The target here is an EF-hand domain-containing protein from Nephilidae, a family of orb-weaving spiders, and the sequence may be one domain of a longer protein. EF-hands are helix-loop-helix motifs, many of which bind calcium.

Target sequence: MAISKDRPKDLEDTFDIMCETNQSVDGKLSVANVKKWFRHAEVVGLATGINDKDVENAFTKVSKDKKSVDFEEFKKMVENLARSRKSDPNDLFAQLSLTVPPAVQEAIDSMKENVETL

The site is built from two stretches of this chain. One is the helical segment around Asp10, Asp13, Ile17, Glu20 and Thr21, with Gln23 in the loop just after it. The other starts near Ser97 and Leu98, passes through a short loop at Thr99, Val100 and Pro101, and continues along a helix past Ala103, Val104, Ala107, Ile108, Met111 and Asn114. The surface is therefore mixed: acidic at one end, largely apolar along the second helix. Met1 and Ala2 lie at its edge.

The binder is an 83-residue minibinder made of three helices. Starting design: NRFFKLQEEIAAILEEEIKKLEKEVEGNPELEKLVYEARILLEYYVHLIRKSKKNPKYIKRLIRIKRALIKLIAMIIRKIEKQ

The two are predicted to dock like this:
């Protein structure tokens, strides 16, 4: 309710940790980073009707260099995806903000595999 | 509050341990990768401390990530000792 006025600070914080965990040196994410994030967030999948190509198209539409997005470009692509589905972008913002960074999940999965192969 | 102050102290201890491990494993690509993964978990752990102060629903994830980070550090130390 009151937190919509501070929008989307939670998403921006999450974007920043995504950059840090993906070794970004310029505060930007590649299309591959964004696709992994969307898949781990379950924004991409059969249940949602959004596929990797939809993400690529939305990325290309907002990215000035066609290789990466900063936070403002990222926010815009999420708004465009929500609009094309006639849904509230704040729902996507929240879903993306709750996602464990893929690099963190991969580190956890790697650790579990090492324990199992003892 | 006392819980979050403890988490911040733990994070500082784990930071110093990871710094030591980063120096110790230089030149060993396999161990460097593991220490880098520990660095990633630490960055997320610190992030979750901040988020949990504002939203208690993150506390369970904070504890799980802390636990995973400590386990990974212990594993790295054991691998170093066996070399």
């Amino acid at each position: 309710m009151a937190i919509s006025k501070d929008r989307p600070k939670d998403l921006e914080d999450t974007f920043d940790i995504m950059c840090e965990t993906n070794q970004s040196v310029d505060g930007k994410l590649s299309v591959a980073n964004v696709k992994k994030w969307f898949r781990h967030a379950e924004v991409v999948g059969l249940a949602t009707g959004i596929n990797d190509k939809d993400v690529e198209n939305a990325f290309t539409k907002v990215s000035k260099d066609k290789k990466s997005v900063d936070f403002e470009e990222f926010k815009k692509m999420v708004e465009n995806l929500a609009r094309s589905r006639k849904s509230d972008p704040n729902d996507l913002f929240a879903q993306l903000s709750l996602t464990v960074p893929p690099a963190v999940q991969e580190a956890i999965d790697s650790m579990k595999e090492n324990v199992e192969t003892l | 509050n006392r819980f979050f102050k403890l988490q911040e102290e733990i994070a500082a201890i784990l930071e110093e341990e990871i710094k030591k491990l980063e120096k110790e494993v230089e030149g060993n690509p396999e161990l460097e990768k593991l220490v880098y993964e520990a660095r990633i978990l630490l960055e997320y752990y610190v992030h979750l401390i901040r988020k949990s102060k504002k939203n208690p629903k993150y506390i369970k994830r904070l504890i799980r990530i802390k636990r995973a980070l400590i386990k990974l550090i212990a594993m790295i130390i054991r691998k170093i000792e066996k070399q």

Its second and third helices face the target. On helix 2, Tyr36 meets the target's Gln23, Ile40 and Leu41 lie over the apolar helix, Tyr44 covers Val100, Pro101 and Val104, His47 sits by Asp13 and Ile17, and Lys51 forms a salt bridge with Asp10. On helix 3, Arg61 makes a hydrogen bond to the backbone of Leu98, while Leu72 and Met75 reach Met111 and Asn114. Structures and rankings alike are computed estimates of interface quality, and no experiment stands behind them.

Each mutant below is compared with the working design, meaning the best one so far.

The first mutant carries p.His47Phe, in the middle of helix 2, and it ranks far higher than the starting design in the prediction. Both side chains touch the target's Asp13 and Ile17, so the set of neighbours is unchanged. Phenylalanine is the more apolar of the two aromatic rings, which probably suits Ile17 better. Nearby, the binder's Lys51 adds a salt bridge with Asp13 to the one it has with Asp10. Phe47 is carried forward.

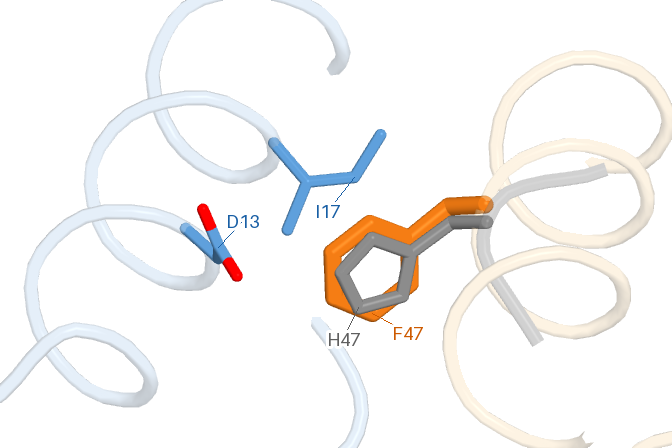
Close-up of p.His47Phe, with the old side chain in gray, the new one in orange and the target's Asp13 and Ile17 in blue. Here and below, any dashes link polar atoms that lie close in one sampled model; a bond that most other predictions lack is treated as absent in the text.

On helix 3, p.Arg61Met is predicted to weaken binding. Arg61 makes a side-chain hydrogen bond to the backbone of the target's Leu98 and also lies against Val100. Methionine keeps the Val100 contact but cannot make that hydrogen bond, a likely reason for the drop. The binder's Tyr58 gains a hydrogen bond to the backbone of Ser97, which does not make up the difference. The working design keeps Arg61.

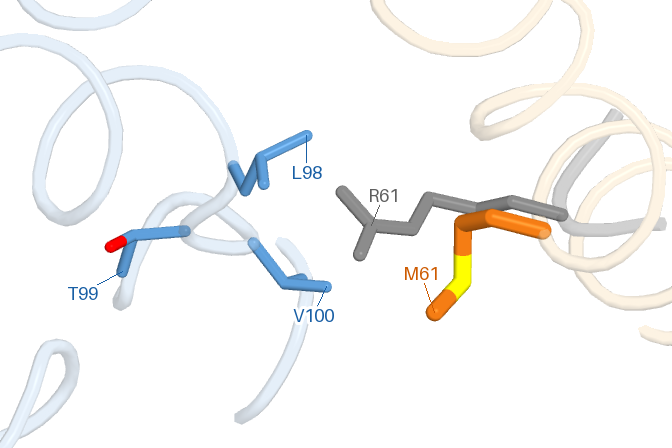
Close-up of p.Arg61Met beside the target's Leu98, Thr99 and Val100.

The next mutant pairs p.Leu41Ile on helix 2 with p.Ile65Asp on helix 3, and it scores far below the working design. Ile41 still rests on the target's Ala107 and now reaches Ile108 too. Position 65 only grazes Val104 and Ile108, before and after. Placing a charged aspartate next to those apolar residues is a plausible cost, though the two substitutions are not separated. Ile40 also loses its contact with Val104, while Tyr58 gains a hydrogen bond to the backbone of Ser97. Neither substitution is kept.

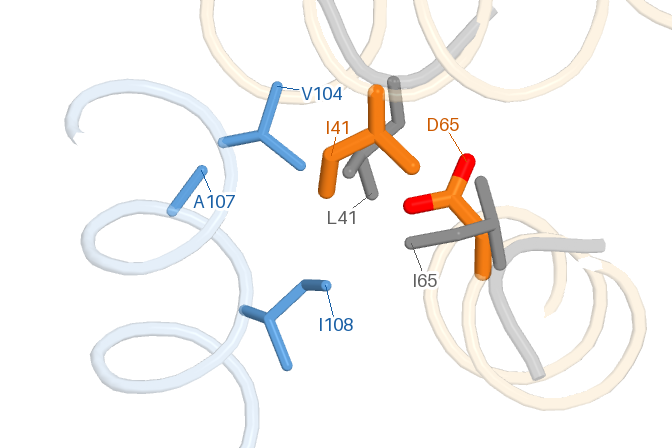
Close-up of p.Leu41Ile and p.Ile65Asp, with the target's Val104, Ala107 and Ile108.

With p.Phe47Leu as its only substitution, the following mutant comes out far behind in the prediction. Phe47 covers the target's Asp13 and Ile17; for Leu47 the model finds no reliable placement, so there are no new contacts to read. Leucine is also apolar, so greasiness alone seems not to be enough, and the aromatic ring may matter. Phe47 stays.

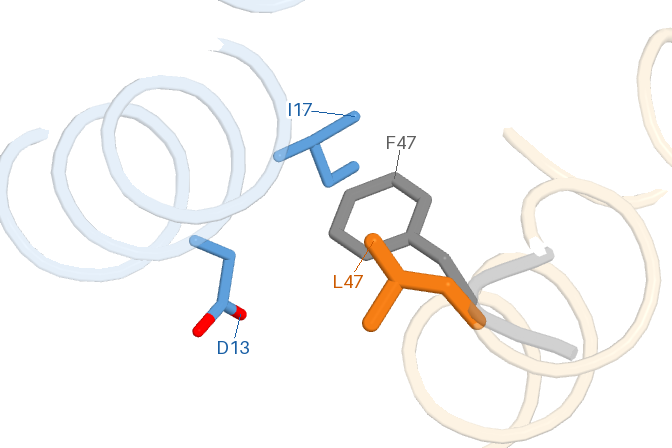
Close-up of p.Phe47Leu at the target's Asp13 and Ile17.

Combining p.Glu43Lys with p.Phe47Gln, both on helix 2, is predicted to weaken binding by a large margin. Glu43 sits near the target's Glu20, where like charges face each other, and Lys43 turns this into a salt bridge. Gln47 makes a hydrogen bond to the backbone of Asp13 but no longer touches Ile17. Other polar contacts appear as well: Tyr36 bonds to the backbone of Glu20, Lys51 to that of Ser97, and Arg50 pairs with Asp13. Against these, Lys51 loses Asp10, Ile40 loses Ala103 and Tyr36 no longer lies on Gln23. The lost apolar contact at Ile17 may outweigh the polar gains. The working design is unchanged.

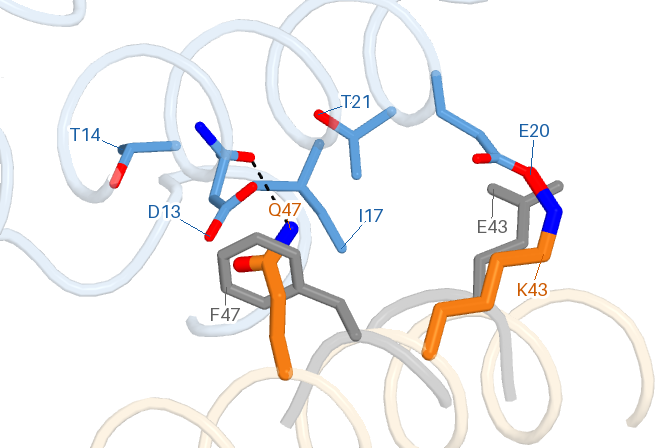
Close-up of p.Phe47Gln and p.Glu43Lys, with the target's Asp13, Thr14, Ile17, Glu20 and Thr21.

The mutant with p.Leu41His and p.Arg61Leu ranks far lower than the working design. Leu41 rests on the target's Ala107, and Arg61 holds the backbone of Leu98 and touches Val100. The modelled complex is too uncertain to show what replaces these contacts. One substitution puts a polar ring in an apolar spot and the other removes a hydrogen-bonding side chain, so either could contribute. Both are dropped.

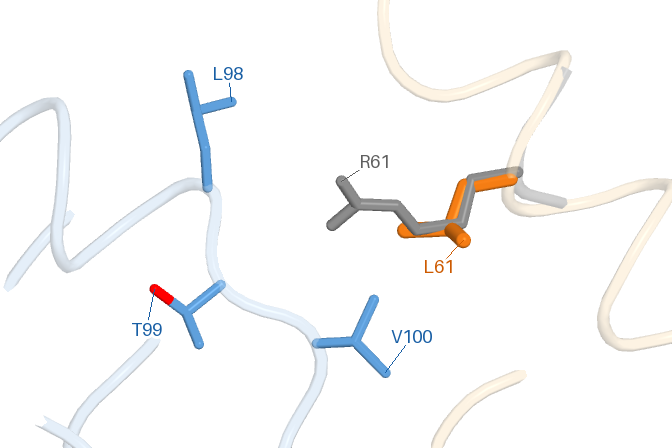
Close-up of p.Arg61Leu, laid onto the earlier design's pose, near the target's Leu98, Thr99 and Val100.

Next come p.Lys51Tyr, near the end of helix 2, and p.Lys71Tyr on helix 3; together they score far below the working design. Lys51 forms salt bridges with the target's Asp10 and Asp13, whereas Tyr51 merely lies against Asp10. Tyr71 keeps Lys71's contact with Met111 and adds Val115. Since position 71 loses nothing visible, the missing positive charge at 51 is the likelier cause, but the pair is not tested apart. Both lysines remain.

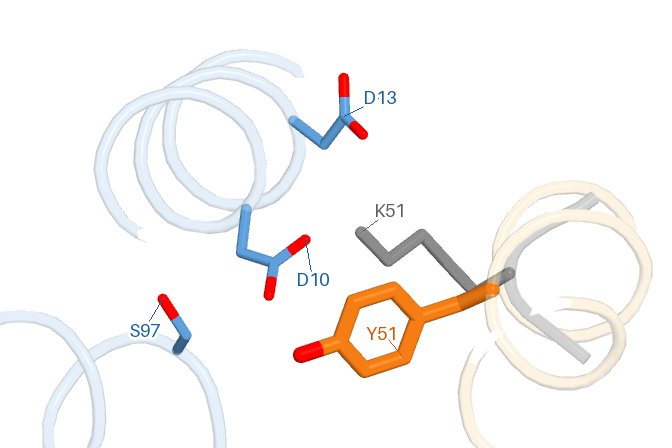
Close-up of p.Lys51Tyr with the target's Asp10, Asp13 and Ser97.

A mutant with p.Glu37Gln and p.Glu43Arg, both on helix 2, ranks level with the working design. Gln37 touches the target's Ala107 just as Glu37 does. Arg43 lies along Glu20 and makes a hydrogen bond to its backbone, where Glu43 had only a like charge nearby. Easing that repulsion might be expected to help, yet the prediction hardly moves, and the contacts do not say why. Neither substitution is carried forward.

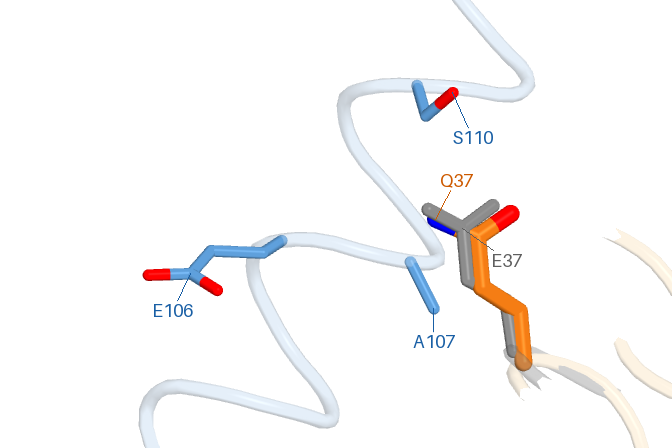
Close-up of p.Glu37Gln with the target's Glu106, Ala107 and Ser110.

Near the start of helix 3, p.Lys57Met leaves the predicted ranking about where it was. Lys57 makes only slight contact with the target's Leu98, and Met57 settles against it more fully. Meanwhile Lys71, further along the helix, loses its contact with Met111. One apolar contact gained and another lost may roughly cancel. Lys57 stays in the working design.

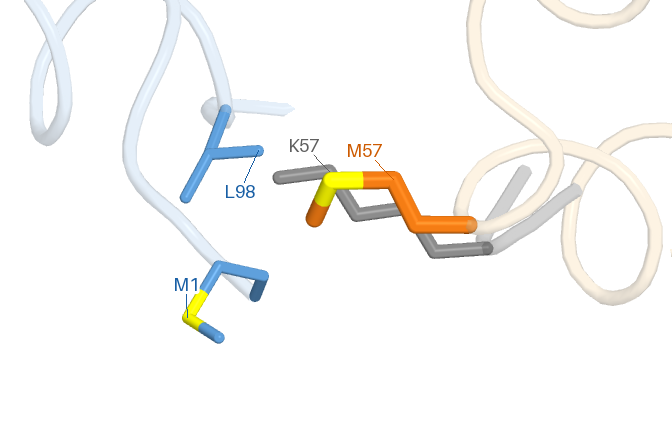
Close-up of p.Lys57Met with the target's Met1 and Leu98.

Four substitutions on helix 2, p.Tyr36His, p.Glu43Leu, p.Tyr44Ile and p.Phe47Lys, make a mutant that comes out far behind in the prediction. In the working design Tyr36 lies on the target's Gln23, Tyr44 on Pro101 and Val104, and Phe47 on Asp13 and Ile17. The model gives no dependable pose for the mutant. Losing two aromatic rings at 44 and 47 is a reasonable suspect, but no single change can be blamed. All four are set aside.

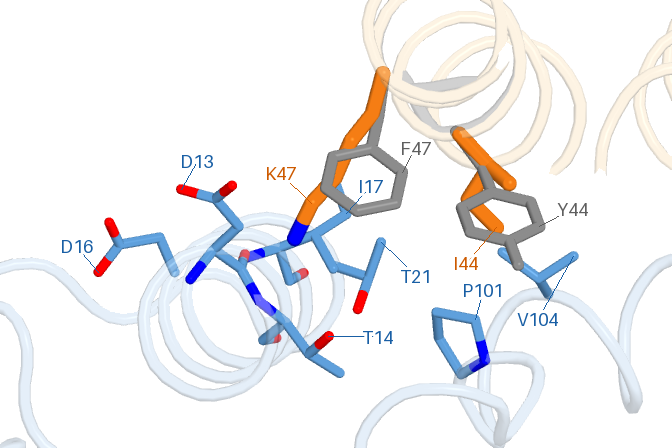
Close-up of p.Tyr44Ile and p.Phe47Lys, laid onto the earlier design's pose, around the target's Asp13, Thr14, Asp16, Ile17, Thr21, Pro101 and Val104.

The mutant that combines p.Ile40Met, p.Lys51Arg, p.Lys57Phe and p.Lys71Leu scores about the same as the working design. Met40 keeps the target's Ala103 but gives up Thr21 and Val104. Arg51 trades the salt bridges for hydrogen bonds to Thr14 and to the backbones of Asp10 and Ser97. Phe57 rests on Leu98, Leu71 has only a light touch on Met111, and Leu41 shifts from Ala107 to Ile108. Arginine keeps the positive charge at 51, which may help the group hold level. None of the four is adopted.

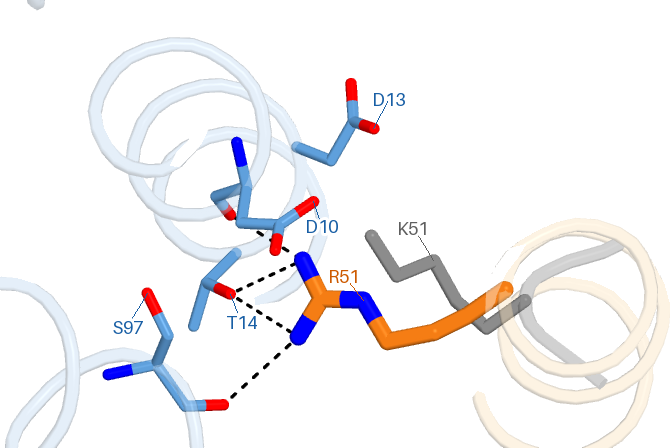
Close-up of p.Lys51Arg with the target's Asp10, Asp13, Thr14 and Ser97.

Another group of four, p.Glu37Asn, p.Asn55Asp, p.Tyr58Trp and p.Ala68Tyr, ranks higher than the working design. Asn37 keeps the contact with the target's Ala107, and position 55, in the loop between helices 2 and 3, has no lasting contact either way. The visible gains are on helix 3: Trp58 lies firmly against Leu98, which Tyr58 only brushed, and Tyr68 covers Ile108, Met111 and Lys112, where Ala68 reached Met111 alone. Larger aromatic side chains over apolar residues probably help, though the four arrive together and cannot be credited singly. All of them join the working design.

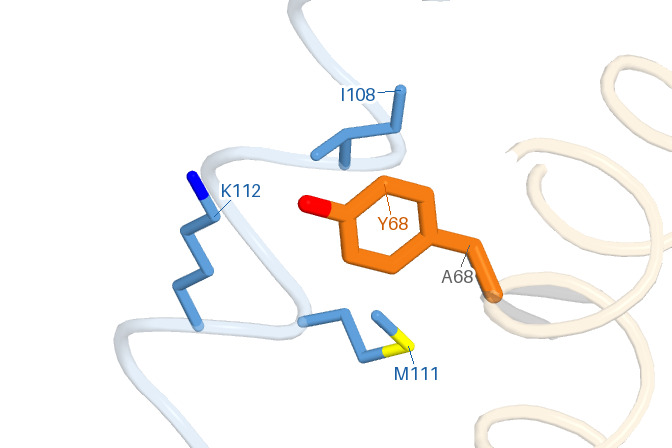
Close-up of p.Ala68Tyr with the target's Ile108, Met111 and Lys112.

The mutant bearing p.Leu34Phe, p.Leu41Pro, p.Arg61Leu and p.Met75Lys is predicted to bind far more weakly. Leu41 touches the target's Ala107 and Ile108, Arg61 bonds to the backbone of Leu98, and Met75 lies on Met111 and Asn114; Leu34 makes only marginal contact with Asn114. No trustworthy pose emerges for the mutant. Proline tends to disrupt helices, so p.Leu41Pro is a strong suspect, but the others may add to the loss. The working design stands.

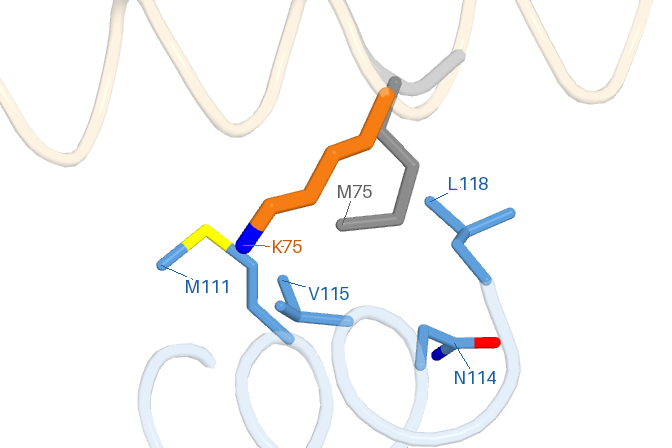
Close-up of p.Met75Lys, laid onto the earlier design's pose, near the target's Met111, Asn114, Val115 and Leu118.

On helix 2, p.Tyr36Lys together with p.Tyr44Trp ranks far below the working design. Tyr36 forms a hydrogen bond with the target's Gln23 and lies against it; Tyr44 fills the space beside Val100, Pro101 and Val104. The mutant has no clear modelled placement. Tryptophan is aromatic too, so if position 44 is at fault, its larger size may be the problem, but the pair leaves this open. Both tyrosines are retained.

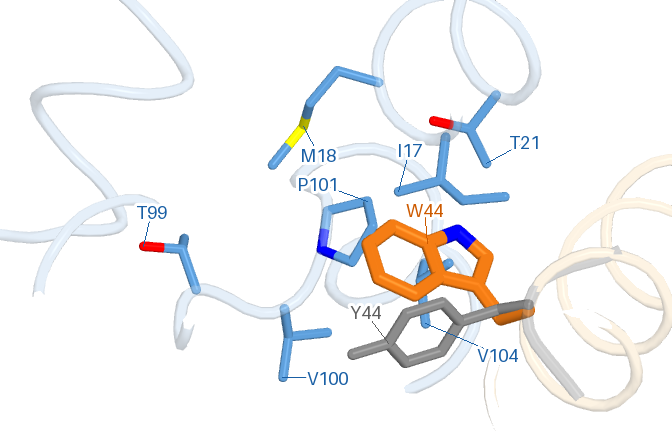
Close-up of p.Tyr44Trp, laid onto the earlier design's pose, with the target's Ile17, Met18, Thr21, Thr99, Val100, Pro101 and Val104.

With p.Tyr36Ser on helix 2 and p.Lys79Arg near the end of helix 3, the prediction stays essentially flat. Ser36 keeps the hydrogen bond with the target's Gln23 but is too small to cover it as Tyr36 does. Arg79 swaps a faint contact with Asn114 for a fuller one with Leu118. The small loss and small gain may offset each other. The working design keeps Tyr36 and Lys79.

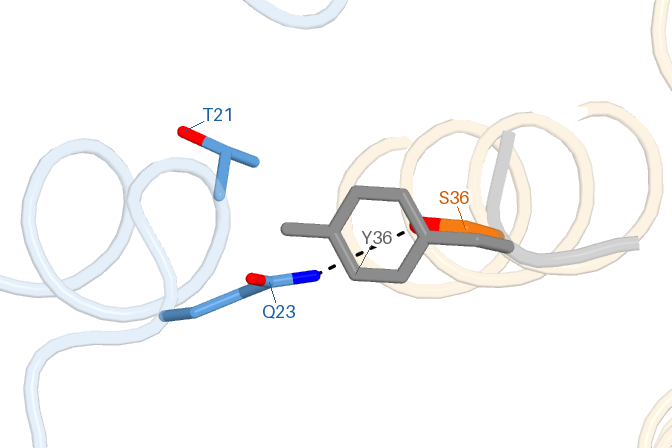
Close-up of p.Tyr36Ser with the target's Thr21 and Gln23.

Two leucines enter helix 2 in the next mutant, p.Tyr36Leu and p.Glu43Leu, and it comes out ahead of the working design in the prediction. Leu36 still lies on the target's Gln23, without the hydrogen bond. Leu43 rests on Glu20, where Glu43 made only passing contact with Ile17, Glu20 and Thr21. Removing a negative charge beside Glu20 probably helps, although the two changes are not tested separately. Both are carried forward.

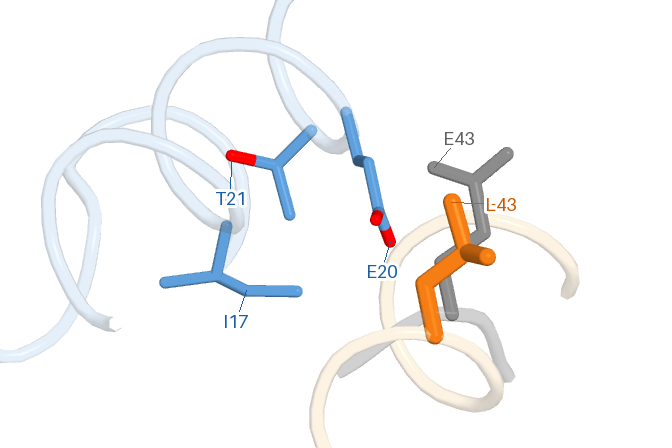
Close-up of p.Glu43Leu with the target's Ile17, Glu20 and Thr21.

A mutant with p.Asn37Val, p.Tyr44Leu and p.Lys51Glu on helix 2, plus p.Leu72Ser on helix 3, scores far below the working design. These positions meet the target's Ala107 (Asn37), the Val100, Pro101 and Val104 patch (Tyr44), Asp10 and Asp13 (Lys51) and Met111 (Leu72). The model cannot place the mutant convincingly. Glu51 would set a negative charge beside two aspartates, a likely contributor among several. All four are rejected.

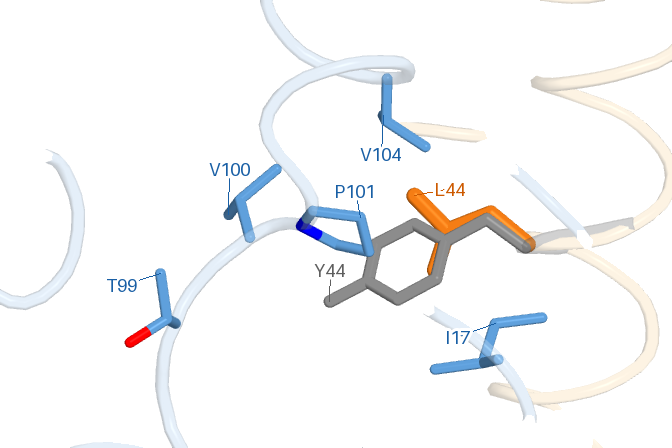
Close-up of p.Tyr44Leu, laid onto the earlier design's pose, with the target's Ile17, Thr99, Val100, Pro101 and Val104.

Two helix 3 substitutions, p.Lys57Ile and p.Lys71Thr, give a mutant that ranks about equal to the working design. Lys57 brushes the target's Met1, Ala2 and Leu98, while Ile57 has no lasting contact. Thr71 lies against Met111, which Lys71 only skims. Both positions seem to sit at the rim of the interface, where contacts are light. The two lysines stay.

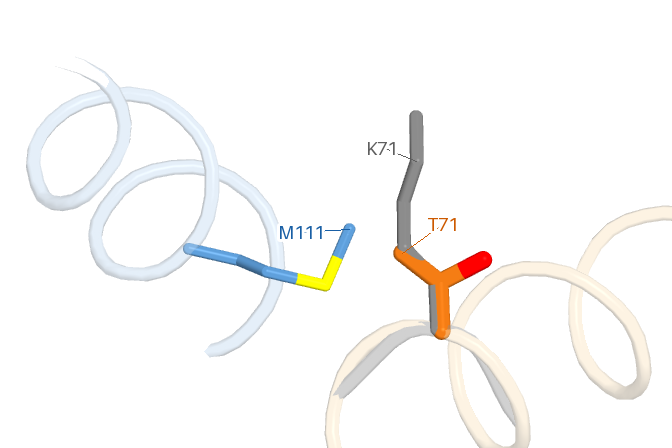
Close-up of p.Lys71Thr with the target's Met111.

The single substitution p.Leu41Asn, at the centre of helix 2, is predicted to weaken binding severely. Leu41 rests on the target's Ala107 and Ile108, and with Asn41 the model no longer offers a firm pose. A polar side chain is probably a poor match for that apolar surface. Leu41 remains.

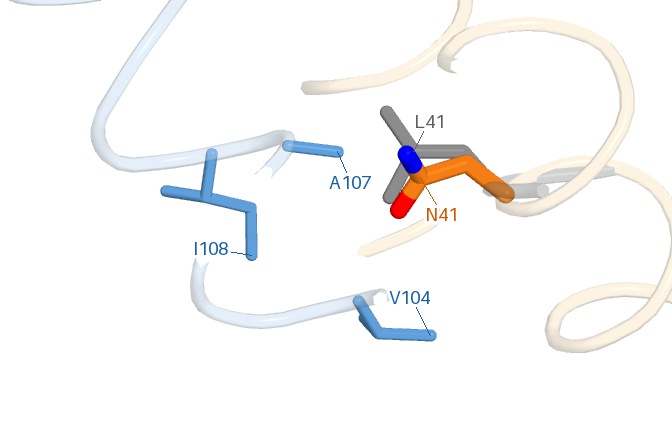
Close-up of p.Leu41Asn, laid onto the earlier design's pose, with the target's Val104, Ala107 and Ile108.

The best design overall is therefore the one that gained p.Tyr36Leu and p.Glu43Leu, on top of p.His47Phe, p.Glu37Asn, p.Asn55Asp, p.Tyr58Trp and p.Ala68Tyr. It ranks far above the start, with a confidently modelled interface. Final design: NRFFKLQEEIAAILEEEIKKLEKEVEGNPELEKLVLNARILLLYYVFLIRKSKKDPKWIKRLIRIKRYLIKLIAMIIRKIEKQ

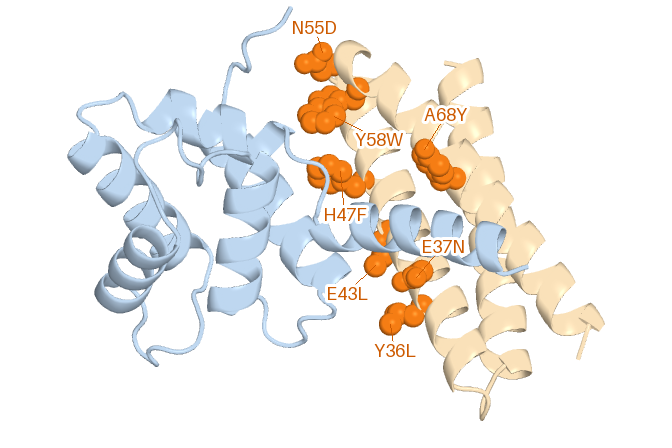
The whole final complex, with the target in pale blue, the binder in pale orange and the side chains that differ from the start shown as orange spheres.

What this target wants, as far as the predictions go, is an apolar core with a few well-placed polar contacts. The clearest positions are 47, 41 and 61, each tested alone. Position 47 favors phenylalanine against Asp13 and Ile17: histidine ranks lower, leucine fails, and glutamine and lysine appear only in mutants that fall far behind. Position 41 favors leucine over Ala107 and Ile108; asparagine is costly alone, and isoleucine, histidine and proline occur only in losing combinations. Position 61 favors arginine, for its hydrogen bond to the backbone of Leu98.

Other lessons are less certain because substitutions came together. Position 51 appears to need a positive charge facing Asp10 and Asp13: arginine is tolerated, while tyrosine and glutamate sit in poor mutants. Tyrosine looks best at 44, since isoleucine, leucine and tryptophan all appear in failures. Leucine at 36 and 43, and large aromatics at 58 and 68, belong to groups that rank higher. Leu72 and Met75 are worth keeping apolar, as serine and lysine there occur only in failed groups. Positions 57 and 71 are more forgiving, though tyrosine at 71 is seen only in a losing pair.

The predictions favor avoiding polar replacements in the apolar centre, negative charge near the target's acidic residues, and the assumption that more hydrogen bonds or salt bridges can pay for a lost apolar contact.